Researcher: The target is the divergent 4Fe-4S mono-cluster domain-containing protein from Macrococcus.

Target sequence: MSKSYRNKDITVHFEASRCIHATECVRGLPQVFDVDKRPWINVDNASKEDITEVIMRCPSGALTFTREDHFMESYPTTVIRTGPDDELYVKGNIELHHNGEMLYLNRAALKPQGNQLFYTKSLADREDKTAYYKS

Starting nanobody, numbered sequentially: QVQLVETGGGLVQPGGSLRLSCTASGFTLSTYFMTWYRQAPGKQRELVAVIWSEDDDTNYTDSVRGRFTISRDNTKNMVYLQMNSLKPEDTAVYYCNVFLRRSWGQGTQVTVSS

Predicted starting complex, target first:
């Protein structure tokens, strides 16, 4: 369940089913990410670099991007961090195999359970005030 | 804080239909990115349908595509989920939600059994 928001420099992709409401986007660039506007993502309101940086803070990977200058998200090390609800936050260059299918991704929140793969609980529903990671 | 109320759940046989309704107090639903989620016993809550704020376009998870329809009625300030050709695997508590704004309501139980 996705939508894309584009200008000449960047396309922002939003996959609603993966959003865990971490709110990094609306807090990091409120002029770009504003739930009270139509559209709620306005890519003309910041540079492609600033948009890219904020998107890369999205822990679930619900936000991704494609840049016209061919900048690619990539990491030298894959980092996995546990969350307080037994979820895993993964950040890296990841090839994920699940139920005979393969996904390539850079950021995800995972909690495999039967045929479910992604963590889907809204962080707004948790009473944890520290962070989405178990620190 | 927005309060959302889901109604229209019930017990239905396989192949049956239900229409769920979502209302809110204190704000206009028709201007927002609205979603329906469901949670089956022992499973995580999953996104089922979305109606996008910018163009009222709709998307669905694969397991319900062609059977479920999300819609809104601006005159009644309501969002709906029409569920047709119901299957036992559709049994869940169904929740509506405003994107990024609010905690979940009580939900409405849908039970599909023969």
């Amino acid at each position: 369940m996705s939508k894309s928001y584009r200008n000449k420099d960047i396309t922002v992709h939003f996959e609603a089913s993966r959003c865990i409401h971490a709110t990094e986007c609306v807090r990091g660039l409120p002029q770009v990410f504003d739930v009270d506007k139509r559209p709620w993502i306005n890519v003309d309101n910041a540079s492609k670099e600033d948009i890219t940086e904020v998107i890369m803070r999205c822990p679930s990977g619900a936000l991704t991007f494609t840049r016209e200058d061919h900048f690619m998200e990539s990491y030298p090390t894959t980092v996995i961090r546990t969350g307080p609800d037994d979820e895993l936050y993964v950040k890296g260059n990841i090839e994920l195999h699940h139920n005979g299918e393969m996904l390539y991704l850079n950021r995800a929140a995972l909690k495999p359970q039967g045929n479910q793969l992604f963590y889907t609980k809204s962080l707004a529903d948790r009473e944890d005030k520290t962070a989405y990671y178990k620190s | 804080q927005v309060q959302l109320v889901e109604t229209g759940g019930g017990l239905v046989q396989p192949g049956g239909s239900l229409r769920l309704s979502c209302t809110a107090s204190g704000f206009t639903l028709s201007t927002y990115f609205m979603t329906w989620y469901r949670q089956a016993p022992g499973k995580q809550r999953e996104l089922v349908a979305v109606i996008w704020s910018e163009d009222d376009d709709t998307n669905y998870t694969d397991s319900v595509r062609g059977r479920f329809t999300i819609s809104r009625d601006n005159t009644k300030n309501m969002v709906y989920l029409q569920m047709n050709s119901l299957k036992p695997e559709d049994t869940a508590v169904y929740y509506c939600n405003v994107f990024l704004r609010r905690s979940w309501g009580q939900g409405t139980q849908v039970t599909v059994s023969s």

Modeller: Every structure and every effect on binding here comes from computation, not experiment.

Researcher: True or false: isoleucine in place of the binder's Asp56 would boost affinity.

Modeller: False; predicted affinity drops sharply. Asp56, in CDR2, only grazes target Arg38, yet the variant has no reliable bound structure. So faint a contact doesn't explain the loss.

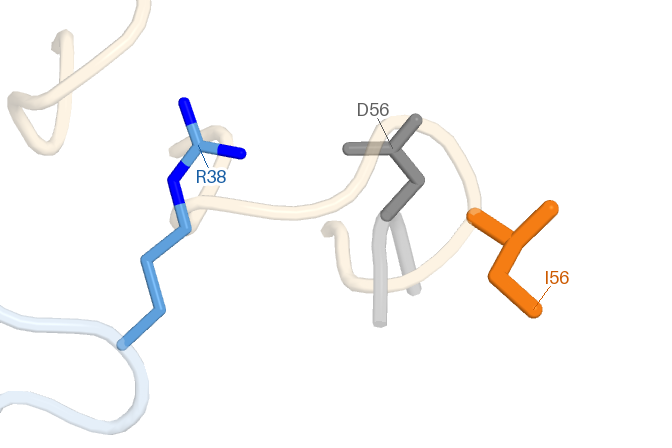
Isoleucine in place of Asp56 near target Arg38, with the old side chain gray, the new one orange and target residues blue. Only one of the repeated predictions is pictured each time, with dashes for its possible hydrogen bonds; the description keeps to bonds found in a majority of the models.

Researcher: What's the verdict on isoleucine in place of Glu54, with aspartate in place of Asn59?

Modeller: Unfavourable, with weaker predicted binding. In CDR2, Glu54 lies against target Lys3, Tyr5 and Pro39 and hydrogen-bonds to Tyr5; isoleucine keeps only Pro39. Asp59 still meets target Met1, but some contacts elsewhere disappear. The lost polar interaction may matter, though neither change is isolated.

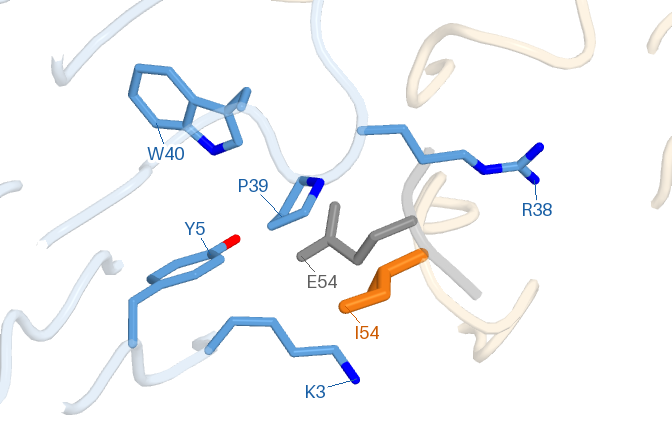
Isoleucine in place of Glu54, with target Lys3, Tyr5 and Pro39.

Researcher: Does glycine in place of Trp52, with histidine in place of Phe99, leave binding intact?

Modeller: No, it severely impairs modelled binding. Trp52 covers target Ser2, Lys3 and Phe14, while Phe99 in CDR3 nestles among target Phe14, Cys19, His21, Val35 and Trp40. No dependable complex emerges, plausibly because removing one ring and making the other polar sacrifices hydrophobic packing.

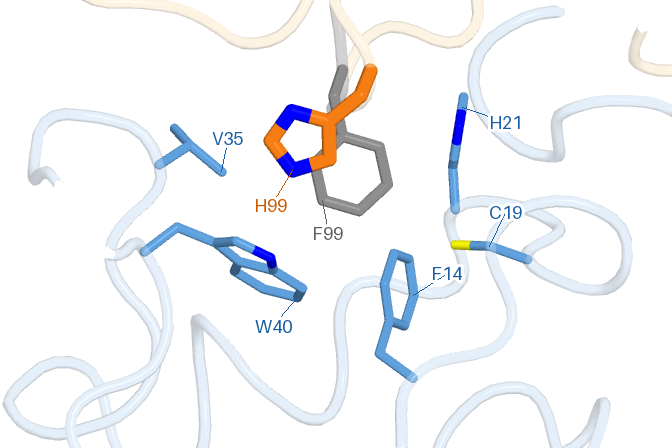
Histidine in place of Phe99, overlaid on the baseline pose with target Phe14, Cys19 and Trp40.

Researcher: True or false: leucine in place of Val50, with phenylalanine in place of Asn59, would raise affinity.

Modeller: False; computed affinity falls steeply. Both original CDR2 residues rest on target Met1, and the variant's placement is uncertain. Two larger side chains may crowd that spot.

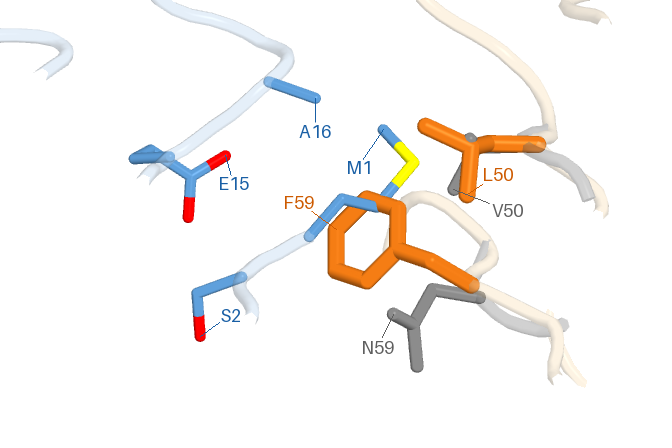
Leucine in place of Val50 and phenylalanine in place of Asn59, around target Met1.

Researcher: What's the verdict on asparagine in place of Trp52, with valine in place of Asn59?

Modeller: Unfavourable, with much weaker predicted binding and no convincing pose. Asparagine probably cannot match tryptophan's broad contact with target Ser2, Lys3 and Phe14, but valine beside target Met1 could also be responsible.

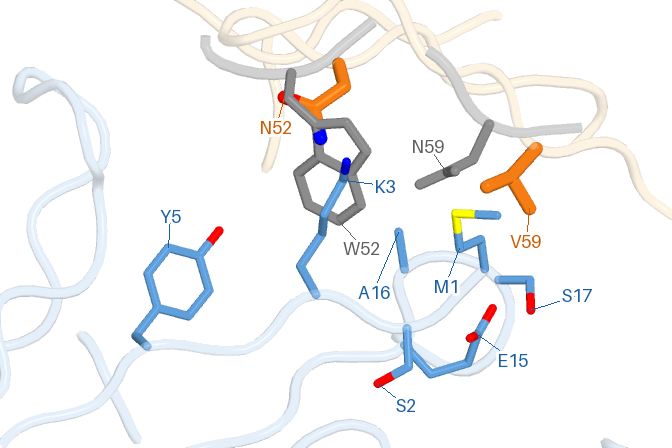
Asparagine in place of Trp52 and valine in place of Asn59, with target Met1, Ser2 and Lys3.

Researcher: Do glutamates in place of Ser53 and Asp57 leave binding intact?

Modeller: Yes, and they improve predicted binding, so this becomes the baseline. Glu53 keeps serine's backbone hydrogen bond to target Arg38, adds packing against Arg38 and Pro39, and hydrogen-bonds to target Tyr5 and the Trp40 backbone. Binder Glu54 gives up Tyr5, while Glu57 preserves the salt bridge to target Lys3. The new contacts suggest Glu53's longer reach helps, though the changes come together.

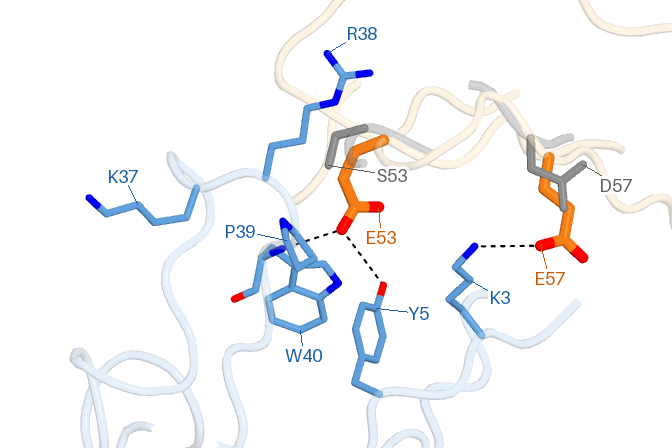
Glutamates in place of Ser53 and Asp57, with target Lys3, Tyr5, Arg38 and Trp40.

Researcher: True or false: tryptophan in place of Glu53 would boost affinity.

Modeller: False; expected affinity plunges, and the binder has no clear placement. A bulky ring probably cannot reproduce glutamate's hydrogen bonds to target Tyr5 and the Trp40 backbone.

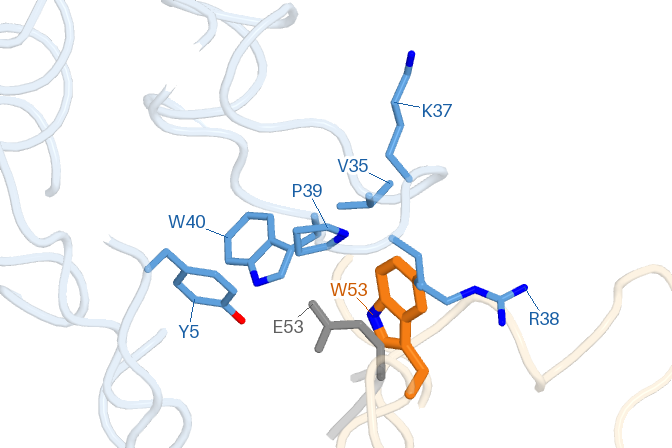
Tryptophan in place of Glu53, with target Tyr5, Arg38 and Trp40.

Researcher: What's the verdict on proline in place of Glu53, with aspartate in place of Glu57?

Modeller: Strongly unfavourable for modelled binding, with no trustworthy pose. Aspartate at 57 pairs with target Lys3 in the starting design, so suspicion falls on proline, which lacks both a carboxylate and a backbone NH to offer the target's Arg38 to Trp40 loop.

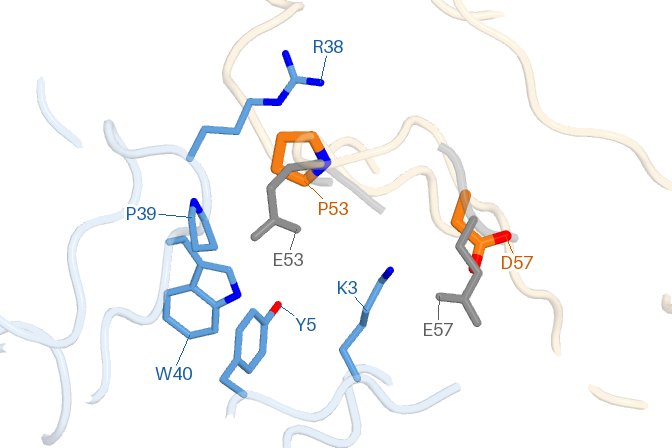
Proline in place of Glu53 and aspartate in place of Glu57, with target Lys3, Arg38 and Trp40.

Researcher: Does leucine in place of Phe33 leave binding intact?

Modeller: Yes, and predicted binding improves, so Leu33 joins the baseline. Phe33, in CDR1, presses against target Phe14 and Trp40, which leucine only brushes. Binder Thr31 gains contact with target Arg38, while binder Phe99 loses target His21. A smaller side chain may let the loops settle differently, but the contacts don't clearly explain the gain.

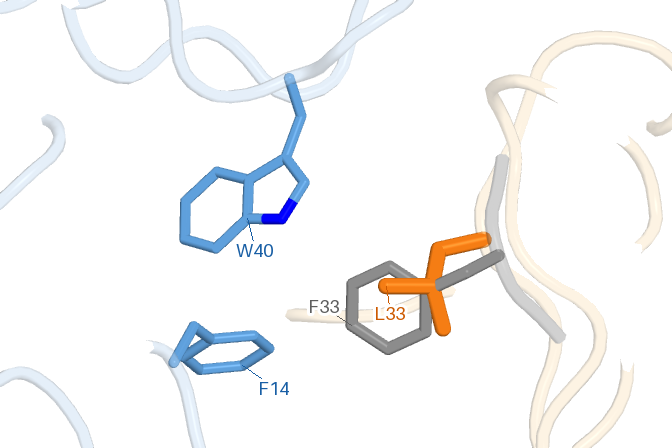
Leucine in place of Phe33, with target Phe14 and Trp40.

Researcher: True or false: leucine in place of Asn59 would increase affinity.

Modeller: False; predicted affinity is far lower. Asn59 sits against target Met1, and this change alone leaves the complex uncertain. Since the aspartate variant keeps that contact and the hydrophobic ones lack a reliable pose, the position seems to prefer polarity.

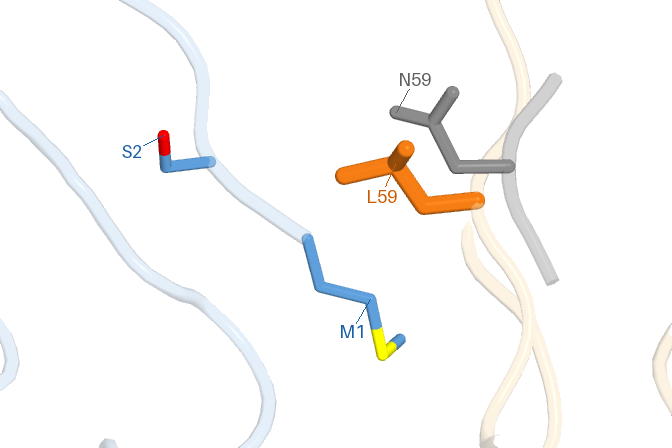
Leucine in place of Asn59, with target Met1 and Ser2.

Researcher: What's the verdict on isoleucine in place of Leu100?

Modeller: Unfavourable, with weaker computed binding. Leu100, in CDR3, touches target His21, Val26 and Val35. Isoleucine keeps Val35 and trades the others for Trp40, and binder Thr31 loses target Arg38. Branching nearer the backbone apparently fits this surface less well.

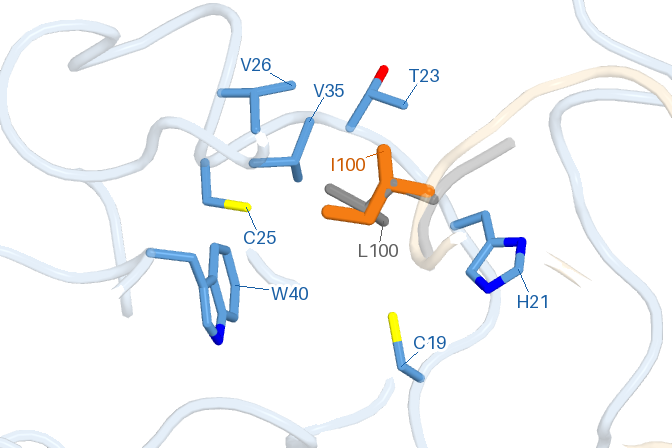
Isoleucine in place of Leu100, with target His21, Val26, Val35 and Trp40.

Researcher: Does isoleucine in place of Trp52, with tyrosine in place of Arg102, leave binding intact?

Modeller: No, it greatly impairs predicted binding, leaving no credible pose. Arg102, in CDR3, hydrogen-bonds to the target's His21 backbone and lies against its Ala124 and Tyr132. Disturbing those contacts, removing tryptophan's ring from target Phe14, or both could be the cause.

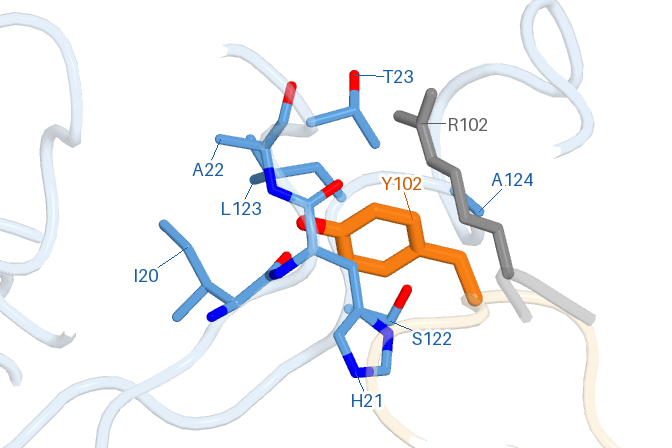
Tyrosine in place of Arg102, overlaid on the baseline pose with target His21 and Ala124.

Researcher: True or false: aspartate in place of Glu53, with phenylalanine in place of Asn59, would boost affinity.

Modeller: False; modelled affinity drops heavily, and the docking is unresolved. Aspartate may be too short to reach the target's Trp40 backbone, but another hydrophobic residue beside target Met1 could explain the loss by itself.

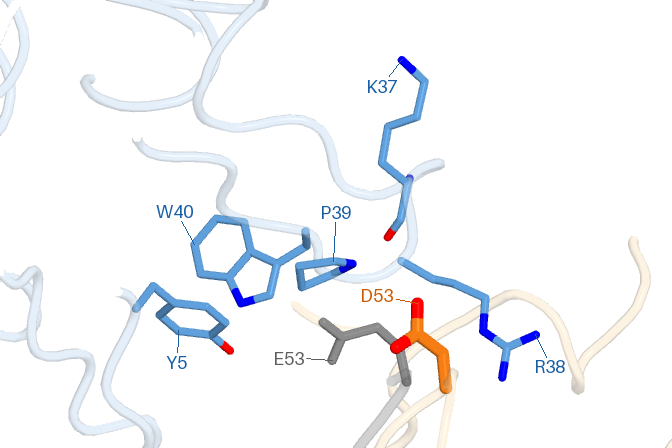
Aspartate in place of Glu53, overlaid on the baseline pose with target Arg38, Pro39 and Trp40.

Researcher: What's the verdict on glutamine in place of Asp55, with leucine in place of Arg101?

Modeller: Unfavourable, with far weaker predicted binding. In CDR2, Asp55 forms a salt bridge with target Lys3, whereas neutral glutamine finds no lasting partner. In CDR3, leucine keeps arginine's packing against target Tyr133 but loses the hydrogen bond. Either polar loss could contribute.

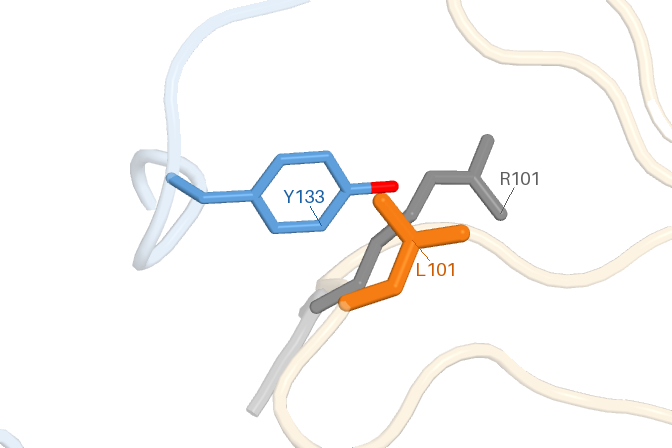
Leucine in place of Arg101, with target Tyr133.

Researcher: Does serine in place of Glu54, with isoleucine in place of Phe99, leave binding intact?

Modeller: Yes, and computed binding improves, so both enter the baseline. Ser54 only skims the target, giving up Glu54's backbone hydrogen bond to target Arg38 and its packing against Pro39. Ile99 keeps target Phe14 and Cys19 but releases Val35 and Trp40. Their neighbours may supply the benefit: binder Glu53 regains a hydrogen bond to target Tyr5, and binder Leu100 picks up target Cys25 and Trp40.

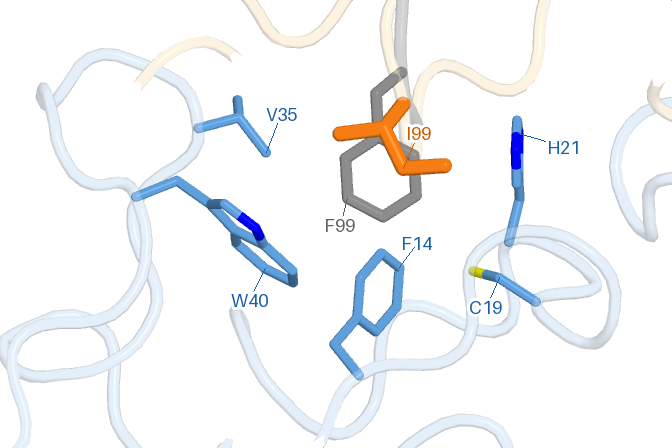
Isoleucine in place of Phe99, with target Phe14, Cys19, Val35 and Trp40.

Researcher: True or false: serine in place of Glu53 would raise affinity.

Modeller: False; predicted affinity falls sharply, with no well-defined complex. Serine is probably too short to span target Tyr5 and the Trp40 backbone. The starting design accommodates it, so the intervening changes seem to have increased reliance on glutamate.

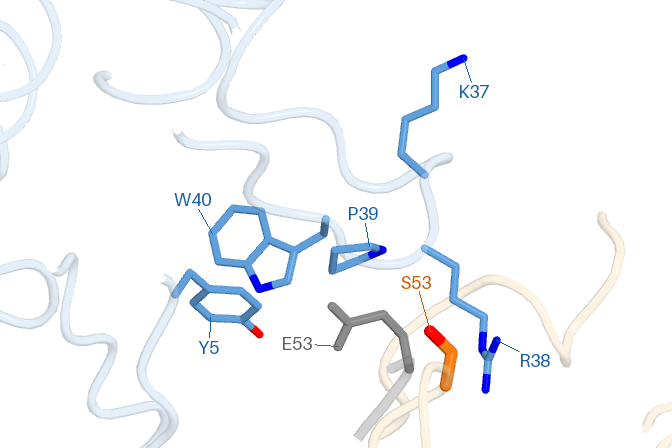
Serine in place of Glu53, overlaid on the baseline pose with target Tyr5, Arg38 and Trp40.

Researcher: What's the verdict on aspartate in place of Ser54, with asparagine in place of Arg102?

Modeller: Favourable: predicted binding improves, and both are kept. Asp54 adds a salt bridge to target Lys3 and rests on Pro39. Asn102 retains the hydrogen bond to the target's His21 backbone while shedding arginine's packing. In the binder's framework, Gln39 and Arg45 gain hydrogen bonds to target Ser122 and Lys121 respectively, and Trp104 shifts from target Ser122 to Leu123. These gains apparently outweigh losing Arg45's salt bridge to target Asp125 and Glu53's bond to target Tyr5, though neither change can be credited alone.

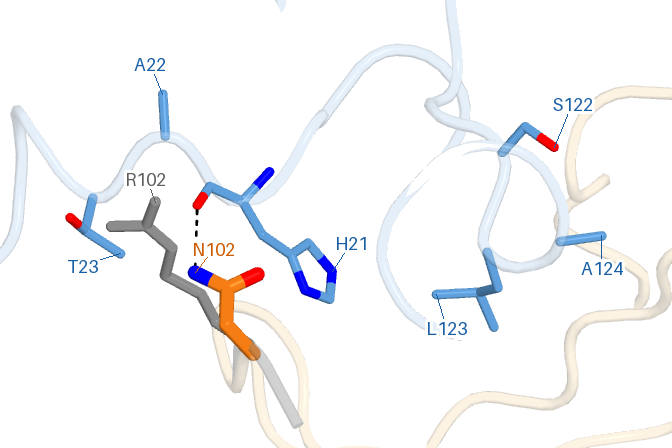
Asparagine in place of Arg102, with target His21, Thr23, Leu123 and Ala124.

Researcher: Which design is best overall?

Modeller: That last variant, predicted to bind far better than the start. It carries Leu33, Glu53, Asp54, Glu57, Ile99 and Asn102.

Final sequence: QVQLVETGGGLVQPGGSLRLSCTASGFTLSTYLMTWYRQAPGKQRELVAVIWEDDDETNYTDSVRGRFTISRDNTKNMVYLQMNSLKPEDTAVYYCNVILRNSWGQGTQVTVSS

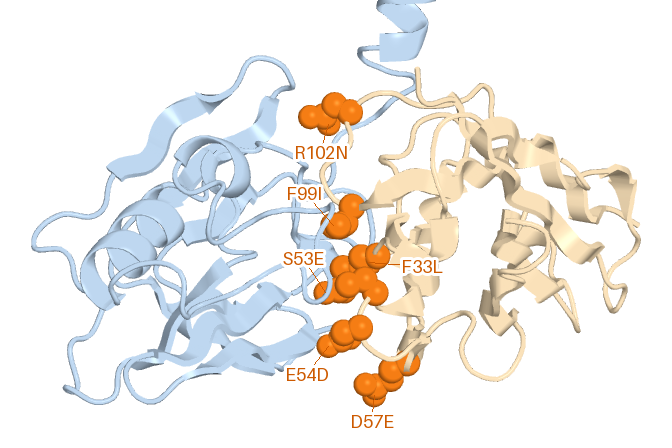
The whole final complex, with the target pale blue, the binder pale orange and side chains that differ from the start as orange spheres.

Researcher: What does this target want from a binder?

Modeller: The predictions favour an acidic CDR2, with carboxylates at 54, 55 and 57 around target Lys3 and glutamate at 53 reaching along the target's Arg38 to Trp40 loop. They support keeping binder Trp52 against target Phe14, although its replacements all come paired with other changes, and polar Asn59 beside target Met1.

For the hydrophobic patch around target Phe14, Cys19 and Trp40, they favour aliphatic side chains: leucine at 33 and 100, with isoleucine accommodated at 99. Asparagine at 102 suffices to bond to the target's His21 backbone. The binder's framework matters too, with Gln39, Gln44 and Arg45 hydrogen-bonding along the target's Lys111 to Leu123 stretch.

They argue against replacing Glu53, putting hydrophobic residues at 56 or 59, or using isoleucine at 100, and against removing the charges at 55 and 101 together.